Nanobody mutations against the ribonuclease P protein component

A phenylalanine sits in a loop of the target, just beyond a short run of alternating positive and negative side chains. The target was the ribonuclease P protein component from Alphaproteobacteria, and the binder was a nanobody. Every structure and change in binding described here came from computation, with nothing measured at the bench.

Target sequence: MINKIRLRKDFINIQNNGNKNVCSSFIIQSYKNNSHNQPSRFGFTASKKVGGAVVRNKAKRRMRELVYSLKDRFKEFGYDYVLIARKNIVDKKFEDLKKDLNNTLKKMFP

Starting nanobody: DVQLVESGGGLVQPGGSLRLSCAASESISSAFQMAWYRQGPGEQRELVAVIYSDGDTGYADSVKGRFTISRDNAKNMVYLLMSNLRPEDTAVYYCNRSRSGPWGQGTQVTVSS

This is the structural model for those sequences.
């Protein structure tokens, strides 16, 4: 089960204070929340640049599936992660997205 | 395949301490994480503590301040120092590098007066 970021203030905090890692299909922001030793949380966003509502919901669903497929490569406690969709996420093969995410995680956590 | 063997469990009184050990058959120095899980009677397996390759650690709220995870890469060992034990800590404890297994036999910890 993926714990969700629910509050807008938390998304804004991560945007302002987190680390940013970019790949062609998505961006990952990460923030170490030292005030909470709680299970890590995930947020998924897609702007109108990605497409209409149906396309944005598809993009978010694909990012959730990606995170679940590589959950052992995320730190399990004390992190907030936001994945931000980029245009080509909805059309790229899932296995290629998985390679992209794995490579990004290697940069985040060498 | 990496073999992970847990040991150090036993029967202990409330407030007591135990040190669990996890011996790995191969080097753990490159593993992203090593973790301890536990499964109490009739319960799902839950993450207890994790240590990452950069030395960062994390703990479930139920054990924070009482348990300490550590690793010795030279000996291929992971440890869980458990102090101020409570009856609710009674469980089989497992060591693993991944949530998906495979799982070893585990080591039983029983906290009872």
């Amino acid at each position: 089960m993926i714990n969700k970021i629910r509050l807008r203030k938390d998304f804004i905090n991560i945007q302002n204070n987190g680390n940013k890692n970019v790949c062609s299909s998505f961006i990952i922001q990460s923030y170490k929340n030292n005030s909470h030793n709680q299970p890590s949380r995930f947020g998924f966003t897609a702007s109108k640049k990605v497409g209409g509502a149906v396309v944005r919901n598809k993009a978010k669903r694909r990012m959730r599936e990606l995170v679940y497929s590589l959950k052992d490569r995320f730190k399990e406690f004390g992190y907030d992660y936001v994945l931000i969709a980029r245009k080509n996420i909805v059309d790229k093969k899932f296995e290629d997205l998985k390679k992209d995410l794995n490579n990004t995680l290697k940069k985040m956590f060498p | 395949d990496v073999q992970l063997v847990e040991s150090g469990g036993g029967l202990v009184q409330p407030g007591g301490s135990l040190r669990l050990s996890c011996a790995a058959s191969e080097s753990i120095s490159s593993a992203f994480q090593m973790a301890w899980y536990r499964q109490g009677p009739g319960e799902q397996r839950e993450l207890v503590a994790v240590i990452y390759s950069d030395g960062d650690t994390g703990y479930a709220d139920s054990v924070k301040g009482r348990f300490t995870i550590s690793r010795d890469n030279a000996k291929n060992m992971v440890y869980l120092l458990m102090s101020n034990l409570r009856p609710e800590d009674t469980a089989v404890y497992y060591c693993n590098r991944s949530r998906s297994g495979p799982w070893g036999q585990g080591t039983q910890v029983t906290v009872s007066s």

Residues are numbered sequentially along each chain, not by an antibody scheme. At the start, the nanobody's Leu47 and Val50 lay against that phenylalanine, target Phe77. Its Phe32 rested on target Asp72, Arg73, Phe74 and Phe109, while its Tyr52 lay along target Lys75 and hydrogen-bonded to the backbone of target Glu76.

1. Introduced into the starting nanobody, valine in place of Gly58, alanine in place of Tyr59 and leucine in place of Arg99 produced essentially no net change in predicted binding. In CDR2, Val58 settled against target Asn37 and Phe77, which glycine had only grazed, and Ala59 kept the backbone hydrogen bond to Asn37. In CDR3, Leu99 gave up a salt bridge to target Glu76 but removed a positive charge near target Lys71. Gains and losses may have cancelled, and the mutations were not kept.

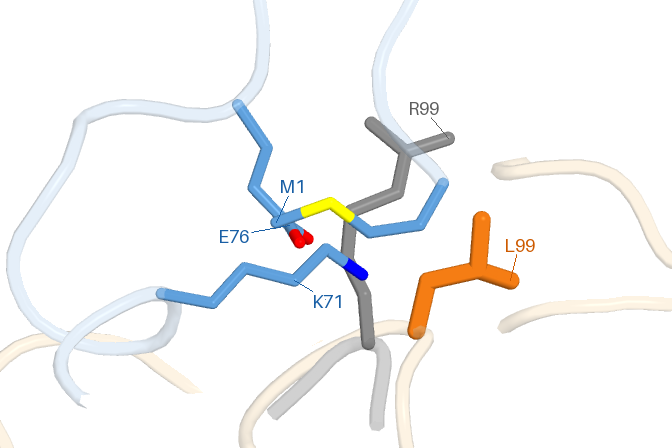
Leucine in place of Arg99 near target Met1, Lys71 and Glu76, with the old binder laid onto the new pose, the old side chain gray, the new one orange and target residues blue. Each close-up shows one of several predicted models, with close polar atoms joined by dashes; the discussion ignores those that don't recur across predictions.

2. Phenylalanine in place of Tyr52 and asparagine in place of Arg99, when placed in the starting nanobody, shifted predicted binding very unfavorably. The complex could not be modelled reliably. Phenylalanine lacks the hydroxyl that tyrosine can offer the backbone of target Glu76, and asparagine cannot form a salt bridge with that residue's side chain. Either loss may have mattered.

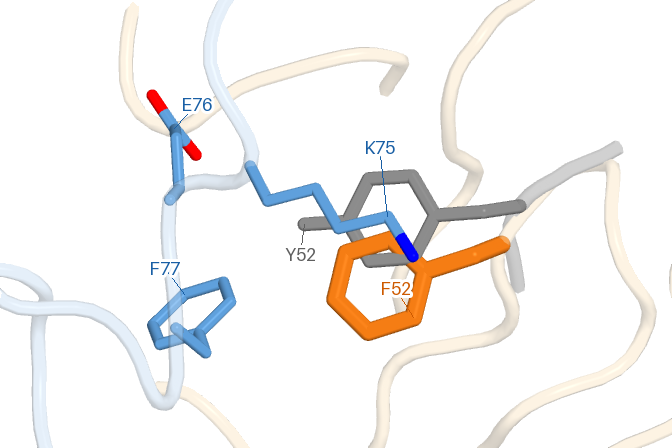
Phenylalanine in place of Tyr52, with target Lys75, Glu76 and Phe77.

3. The variant with lysine in place of Tyr52 and leucine in place of Arg99 was predicted to bind far less tightly than the starting nanobody. No dependable pose emerged. Leu99 had been tolerated in design 1, so suspicion fell on Lys52, which would put a positive charge where an aromatic ring had lain along target Lys75.

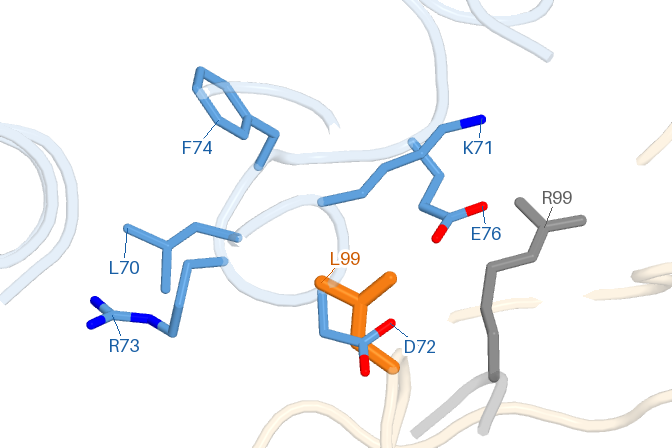
Leucine in place of Arg99, with the variant laid onto the earlier design's pose near target Lys71, Asp72 and Glu76.

4. Introduced into the starting nanobody, tryptophan in place of Phe32 and histidine in place of Tyr52 produced a loss in predicted binding. Trp32, in CDR1, still touched target Arg73 and Phe109, reached Lys75 and hydrogen-bonded to the Asp72 backbone, but left Phe74. His52 stayed against target Lys75 without bonding to the Glu76 backbone, perhaps because it is shorter than tyrosine.

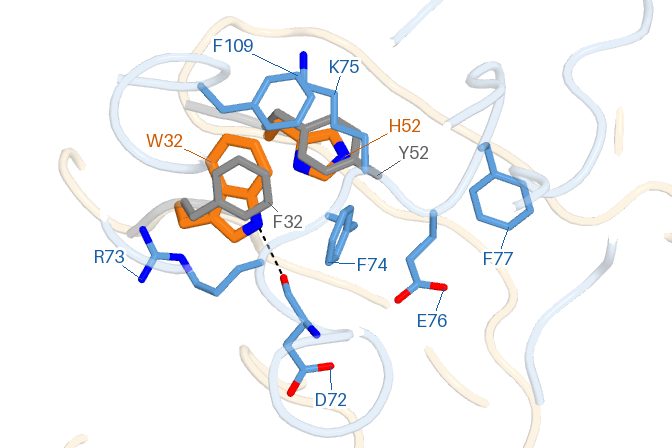
Tryptophan in place of Phe32 and histidine in place of Tyr52, with target Asp72 through Phe77 and Phe109.

5. Lysine in place of Phe32 and arginine in place of Ser53, when placed in the starting nanobody, shifted predicted binding unfavorably. The new lysine reached target Asp72 and Arg73 but lost the aromatic contacts with Phe74 and Phe109. Arg53 found no lasting partner, where serine had brushed target Pro110. Added positive charge probably suited a patch bordered by arginine and lysine poorly.

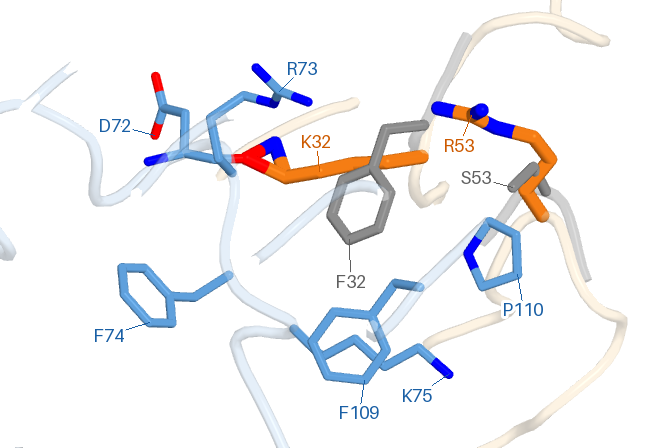
Lysine in place of Phe32 and arginine in place of Ser53, with target Asp72, Arg73, Phe74, Phe109 and Pro110.

6. The variant with valine in place of Gly58 and alanine in place of Tyr59 was predicted to bind more tightly than the starting nanobody, and became the best design so far. The pose shifted: Val58 lay against target Gly78, and Ala59 only skimmed target Asn37. The nanobody's Gln33 gained a hydrogen bond to target Glu76, and its Tyr52 gained one to the Phe77 backbone. Valine plausibly supplied nonpolar surface that glycine lacked. Design 1 differed only by Leu99, which therefore seemed to offset the gain in that setting.

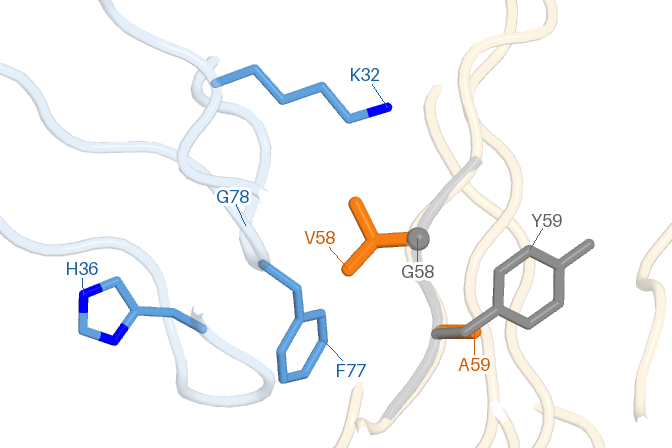
Valine in place of Gly58 and alanine in place of Tyr59 near target Lys32, His36, Phe77 and Gly78, with the old binder laid onto the new pose.

7. Introduced into design 6, isoleucine in place of Ala31, asparagine in place of Asp54 and glycine in place of Ser98 produced a gain in predicted binding, and all were carried forward. Ile31 and Asn54 made no steady contact, so the salt bridge from Asp54 to target Lys75 was gone, and Gly98 touched the target only lightly. The pose moved again, letting the nanobody's Gln33 hydrogen-bond to the backbones of target Asp72 and Phe74, and its Tyr37 to target Glu76. This reseating may explain the gain, though no single mutation could be credited.

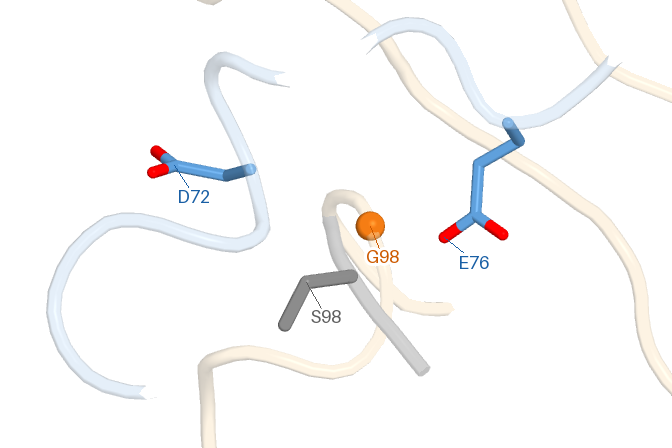
Glycine in place of Ser98 near target Asp72 and Glu76, with the old binder laid onto the new pose.

8. Tryptophan in place of Tyr52 and leucine in place of Arg97, when placed in design 7, shifted predicted binding very unfavorably. Trp52 still lay along target Lys75 but made no backbone hydrogen bond. Leu97, in CDR3, lost the arginine's salt bridge to target Asp72 and gained nothing in return. The nanobody's Tyr37 also let go of target Glu76, so the cost probably came from losing polar anchors.

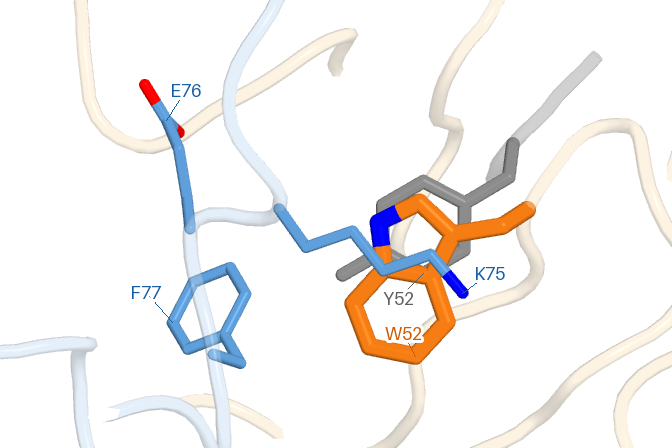
Tryptophan in place of Tyr52, with target Lys75, Glu76 and Phe77.

9. The variant with asparagine in place of Val58 and leucine in place of Arg99 was predicted to bind far less tightly than design 7. There, Val58 had rested on target Asn37 and Phe77. Asn58 hydrogen-bonded to the former and still touched the latter, though an amide is likely a poorer neighbor for that ring. Leu99 lay against target Lys71 and gave up the Glu76 salt bridge. The contacts did not fully explain so large a drop.

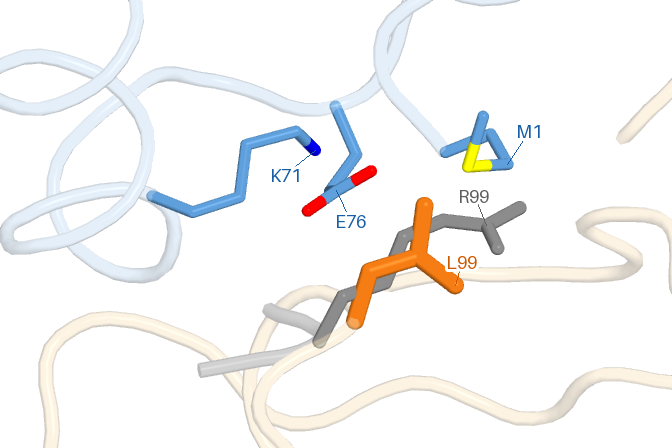
Leucine in place of Arg99, with target Met1, Lys71 and Glu76.

10. Introduced into design 7, lysine in place of Val50 and tyrosine in place of Arg99 produced a large loss in predicted binding. Lys50, in CDR2, traded contact with target Phe77 for a salt bridge to Glu76, and the nanobody's Val58 also came off Phe77. Tyr99 lost the arginine's salt bridge but spread across target Lys71, Lys75 and Glu76. The new contacts apparently could not repay the loss of nonpolar cover over Phe77.

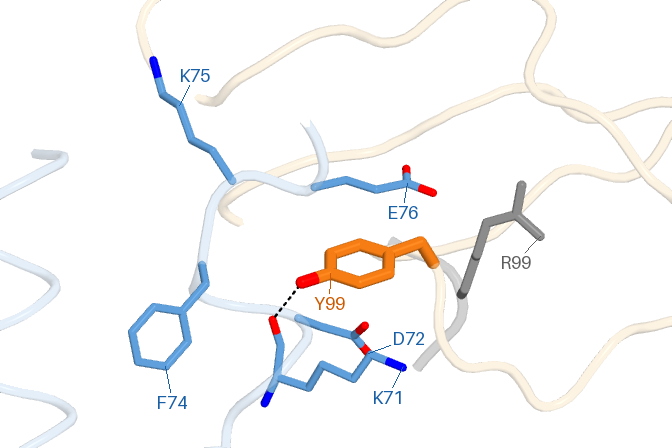
Tyrosine in place of Arg99 near target Lys71, Asp72, Lys75 and Glu76, with the old binder laid onto the new pose.

11. Asparagine in place of Val58 and tyrosine in place of Ala59, when placed in design 7, shifted predicted binding unfavorably. Asn58 touched target Phe77 but no longer Asn37. Tyr59 made the same backbone hydrogen bond to target Asn37 as alanine, so its ring added no evident contact. As in design 9, a polar side chain at 58 seemed a poor substitute for valine.

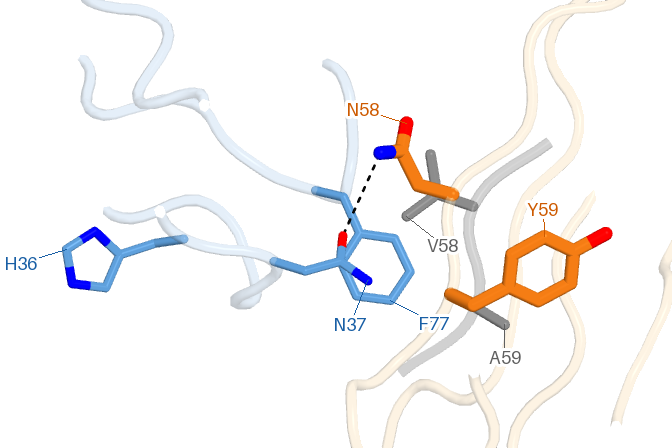
Asparagine in place of Val58 and tyrosine in place of Ala59, with target His36, Asn37 and Phe77.

12. The variant with valine in place of Met34 and leucine in place of Arg99 was predicted to bind more tightly than design 7, and became the best design so far. Leu99 rested against target Asp72, shedding both the Glu76 salt bridge and the like charge near Lys71. Framework Leu47 gained contact with target Pro39. Position 34, in CDR1, had no steady contact before or after, so any effect was presumably indirect. Leu99 had brought no gain in designs 1, 3 or 9, so Val34 or the surrounding sequence may have made the difference.

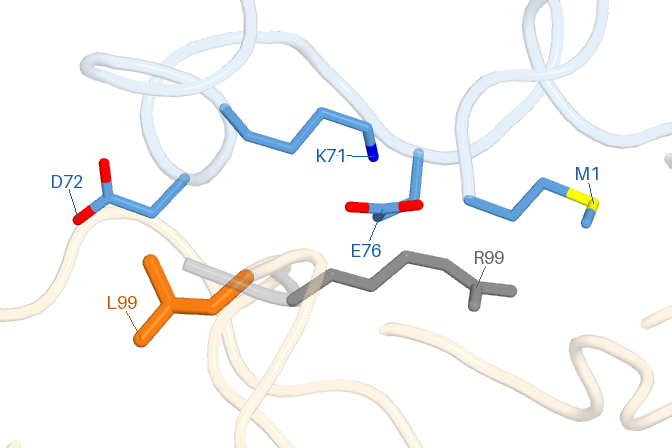
Leucine in place of Arg99, with target Met1, Lys71, Asp72 and Glu76.

13. Introduced into design 12, histidine in place of Phe32, methionine in place of Tyr52 and aspartate in place of Ser100 produced a large loss in predicted binding. The pose was too uncertain to read. Histidine offers target Phe109 a smaller, more polar ring, and methionine cannot reproduce tyrosine's hydrogen bond to the Phe77 backbone. Ser100 had only grazed target Met1, Tyr68 and Lys71, and the aspartate's share was unclear.

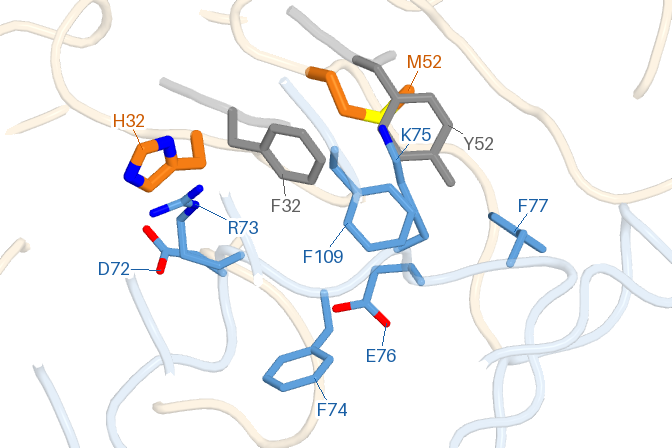
Histidine in place of Phe32 and methionine in place of Tyr52, with target Asp72 through Phe77 and Phe109.

14. Asparagine in place of Val58, tyrosine in place of Ala59 and serine in place of Gly98, when placed in design 12, shifted predicted binding unfavorably. Asn58 and Tyr59 loosened their hold on target Asn37, and framework Ala60 lost target Phe77. Ser98 pressed against target Lys71 and Asp72 but lacked glycine's backbone hydrogen bond to Lys71. The same CDR2 pair had fared poorly in design 11, so serine was not necessarily responsible.

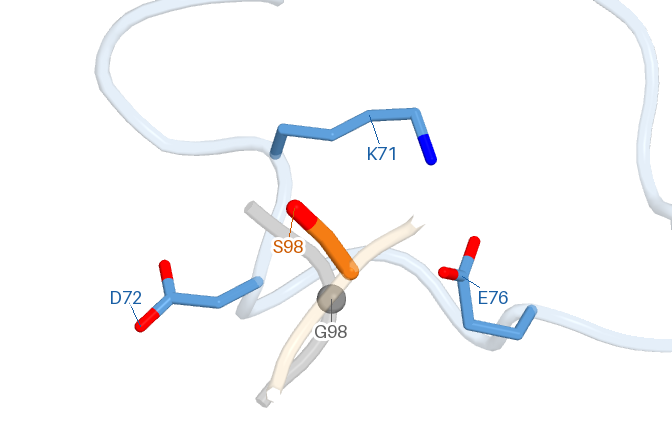
Serine in place of Gly98, with target Lys71, Asp72 and Glu76.

15. The variant with glutamine in place of Phe32 and tyrosine in place of Val58 was predicted to bind far less tightly than design 12. No trustworthy complex was obtained. Glutamine removed the ring that had lain against target Arg73, Lys75 and Phe109, while tyrosine may have been too bulky for valine's place beside target Asn37 and Phe77.

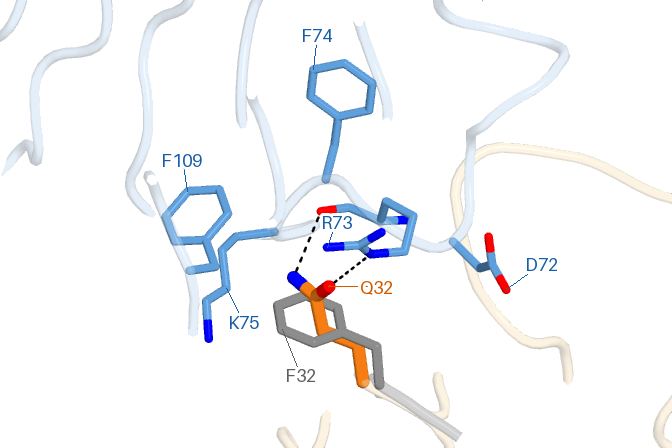
Glutamine in place of Phe32, with target Asp72 through Lys75 and Phe109.

16. Introduced into design 12, arginine in place of Val50, tryptophan in place of Ala59 and tyrosine in place of Leu99 produced a large loss in predicted binding. The binder's position was left uncertain. Arg50 would bring charge to target Phe77, while the larger rings might crowd target Asn37 and Asp72. As in design 10, a positive residue at 50 arrived with Tyr99, so their effects could not be separated.

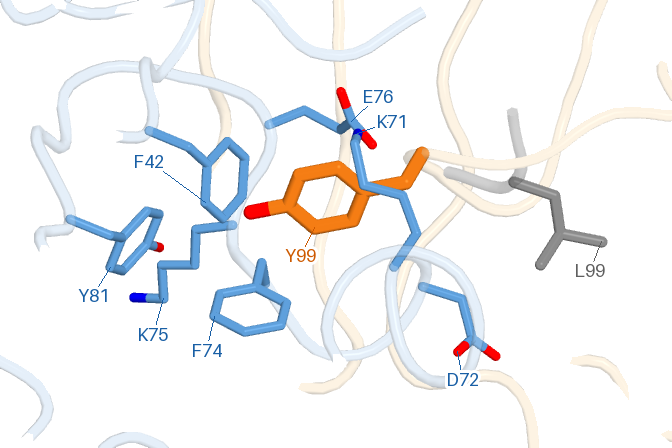
Tyrosine in place of Leu99, with the variant laid onto the earlier design's pose near target Lys71, Asp72, Lys75 and Glu76.

Design 12 was the best overall, with a confidently modelled interface and far better predicted binding than the start. It carried Ile31, Val34, Asn54, Val58, Ala59, Gly98 and Leu99.

Final nanobody: DVQLVESGGGLVQPGGSLRLSCAASESISSIFQVAWYRQGPGEQRELVAVIYSNGDTVAADSVKGRFTISRDNAKNMVYLLMSNLRPEDTAVYYCNRGLSGPWGQGTQVTVSS

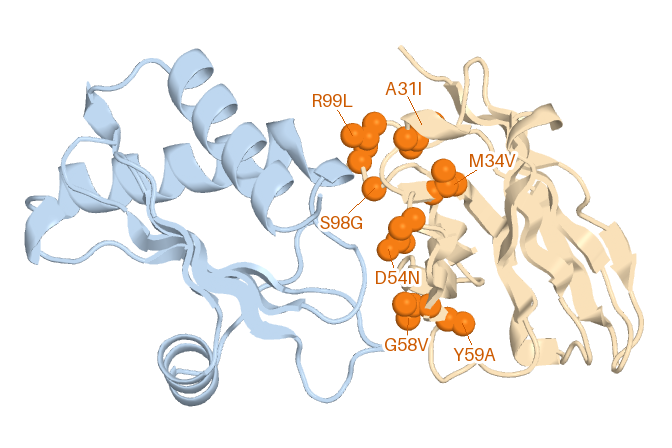
The whole final complex, with the target pale blue, the binder pale orange and side chains that differ from the start as orange spheres.

The predictions favored compact nonpolar side chains around target Phe77, supplied by the nanobody's Leu47, Val50, Val58 and Ala60, with Ala59 bonding to target Asn37 through its backbone. They also favored phenylalanine at binder position 32, against target Arg73, Lys75 and Phe109, and tyrosine at 52, which combined a ring along Lys75 with a hydrogen bond to the target backbone. Every design that replaced either aromatic fared worse, though always alongside other mutations.

Along the target's charged stretch, the favored design used Gln33 to bond to the backbones of Asp72, Phe74 and Glu76, Arg97 to pair with Asp72, and Gly98 to bond to the Lys71 backbone. Salt bridges from binder positions 54 and 99 appeared dispensable, although leucine at 99 was part of a gain only alongside Val34. The predictions argued against positive charge at 32, 50 or 52, asparagine or tyrosine at 58, and giving up the backbone hydrogen bond from Tyr52.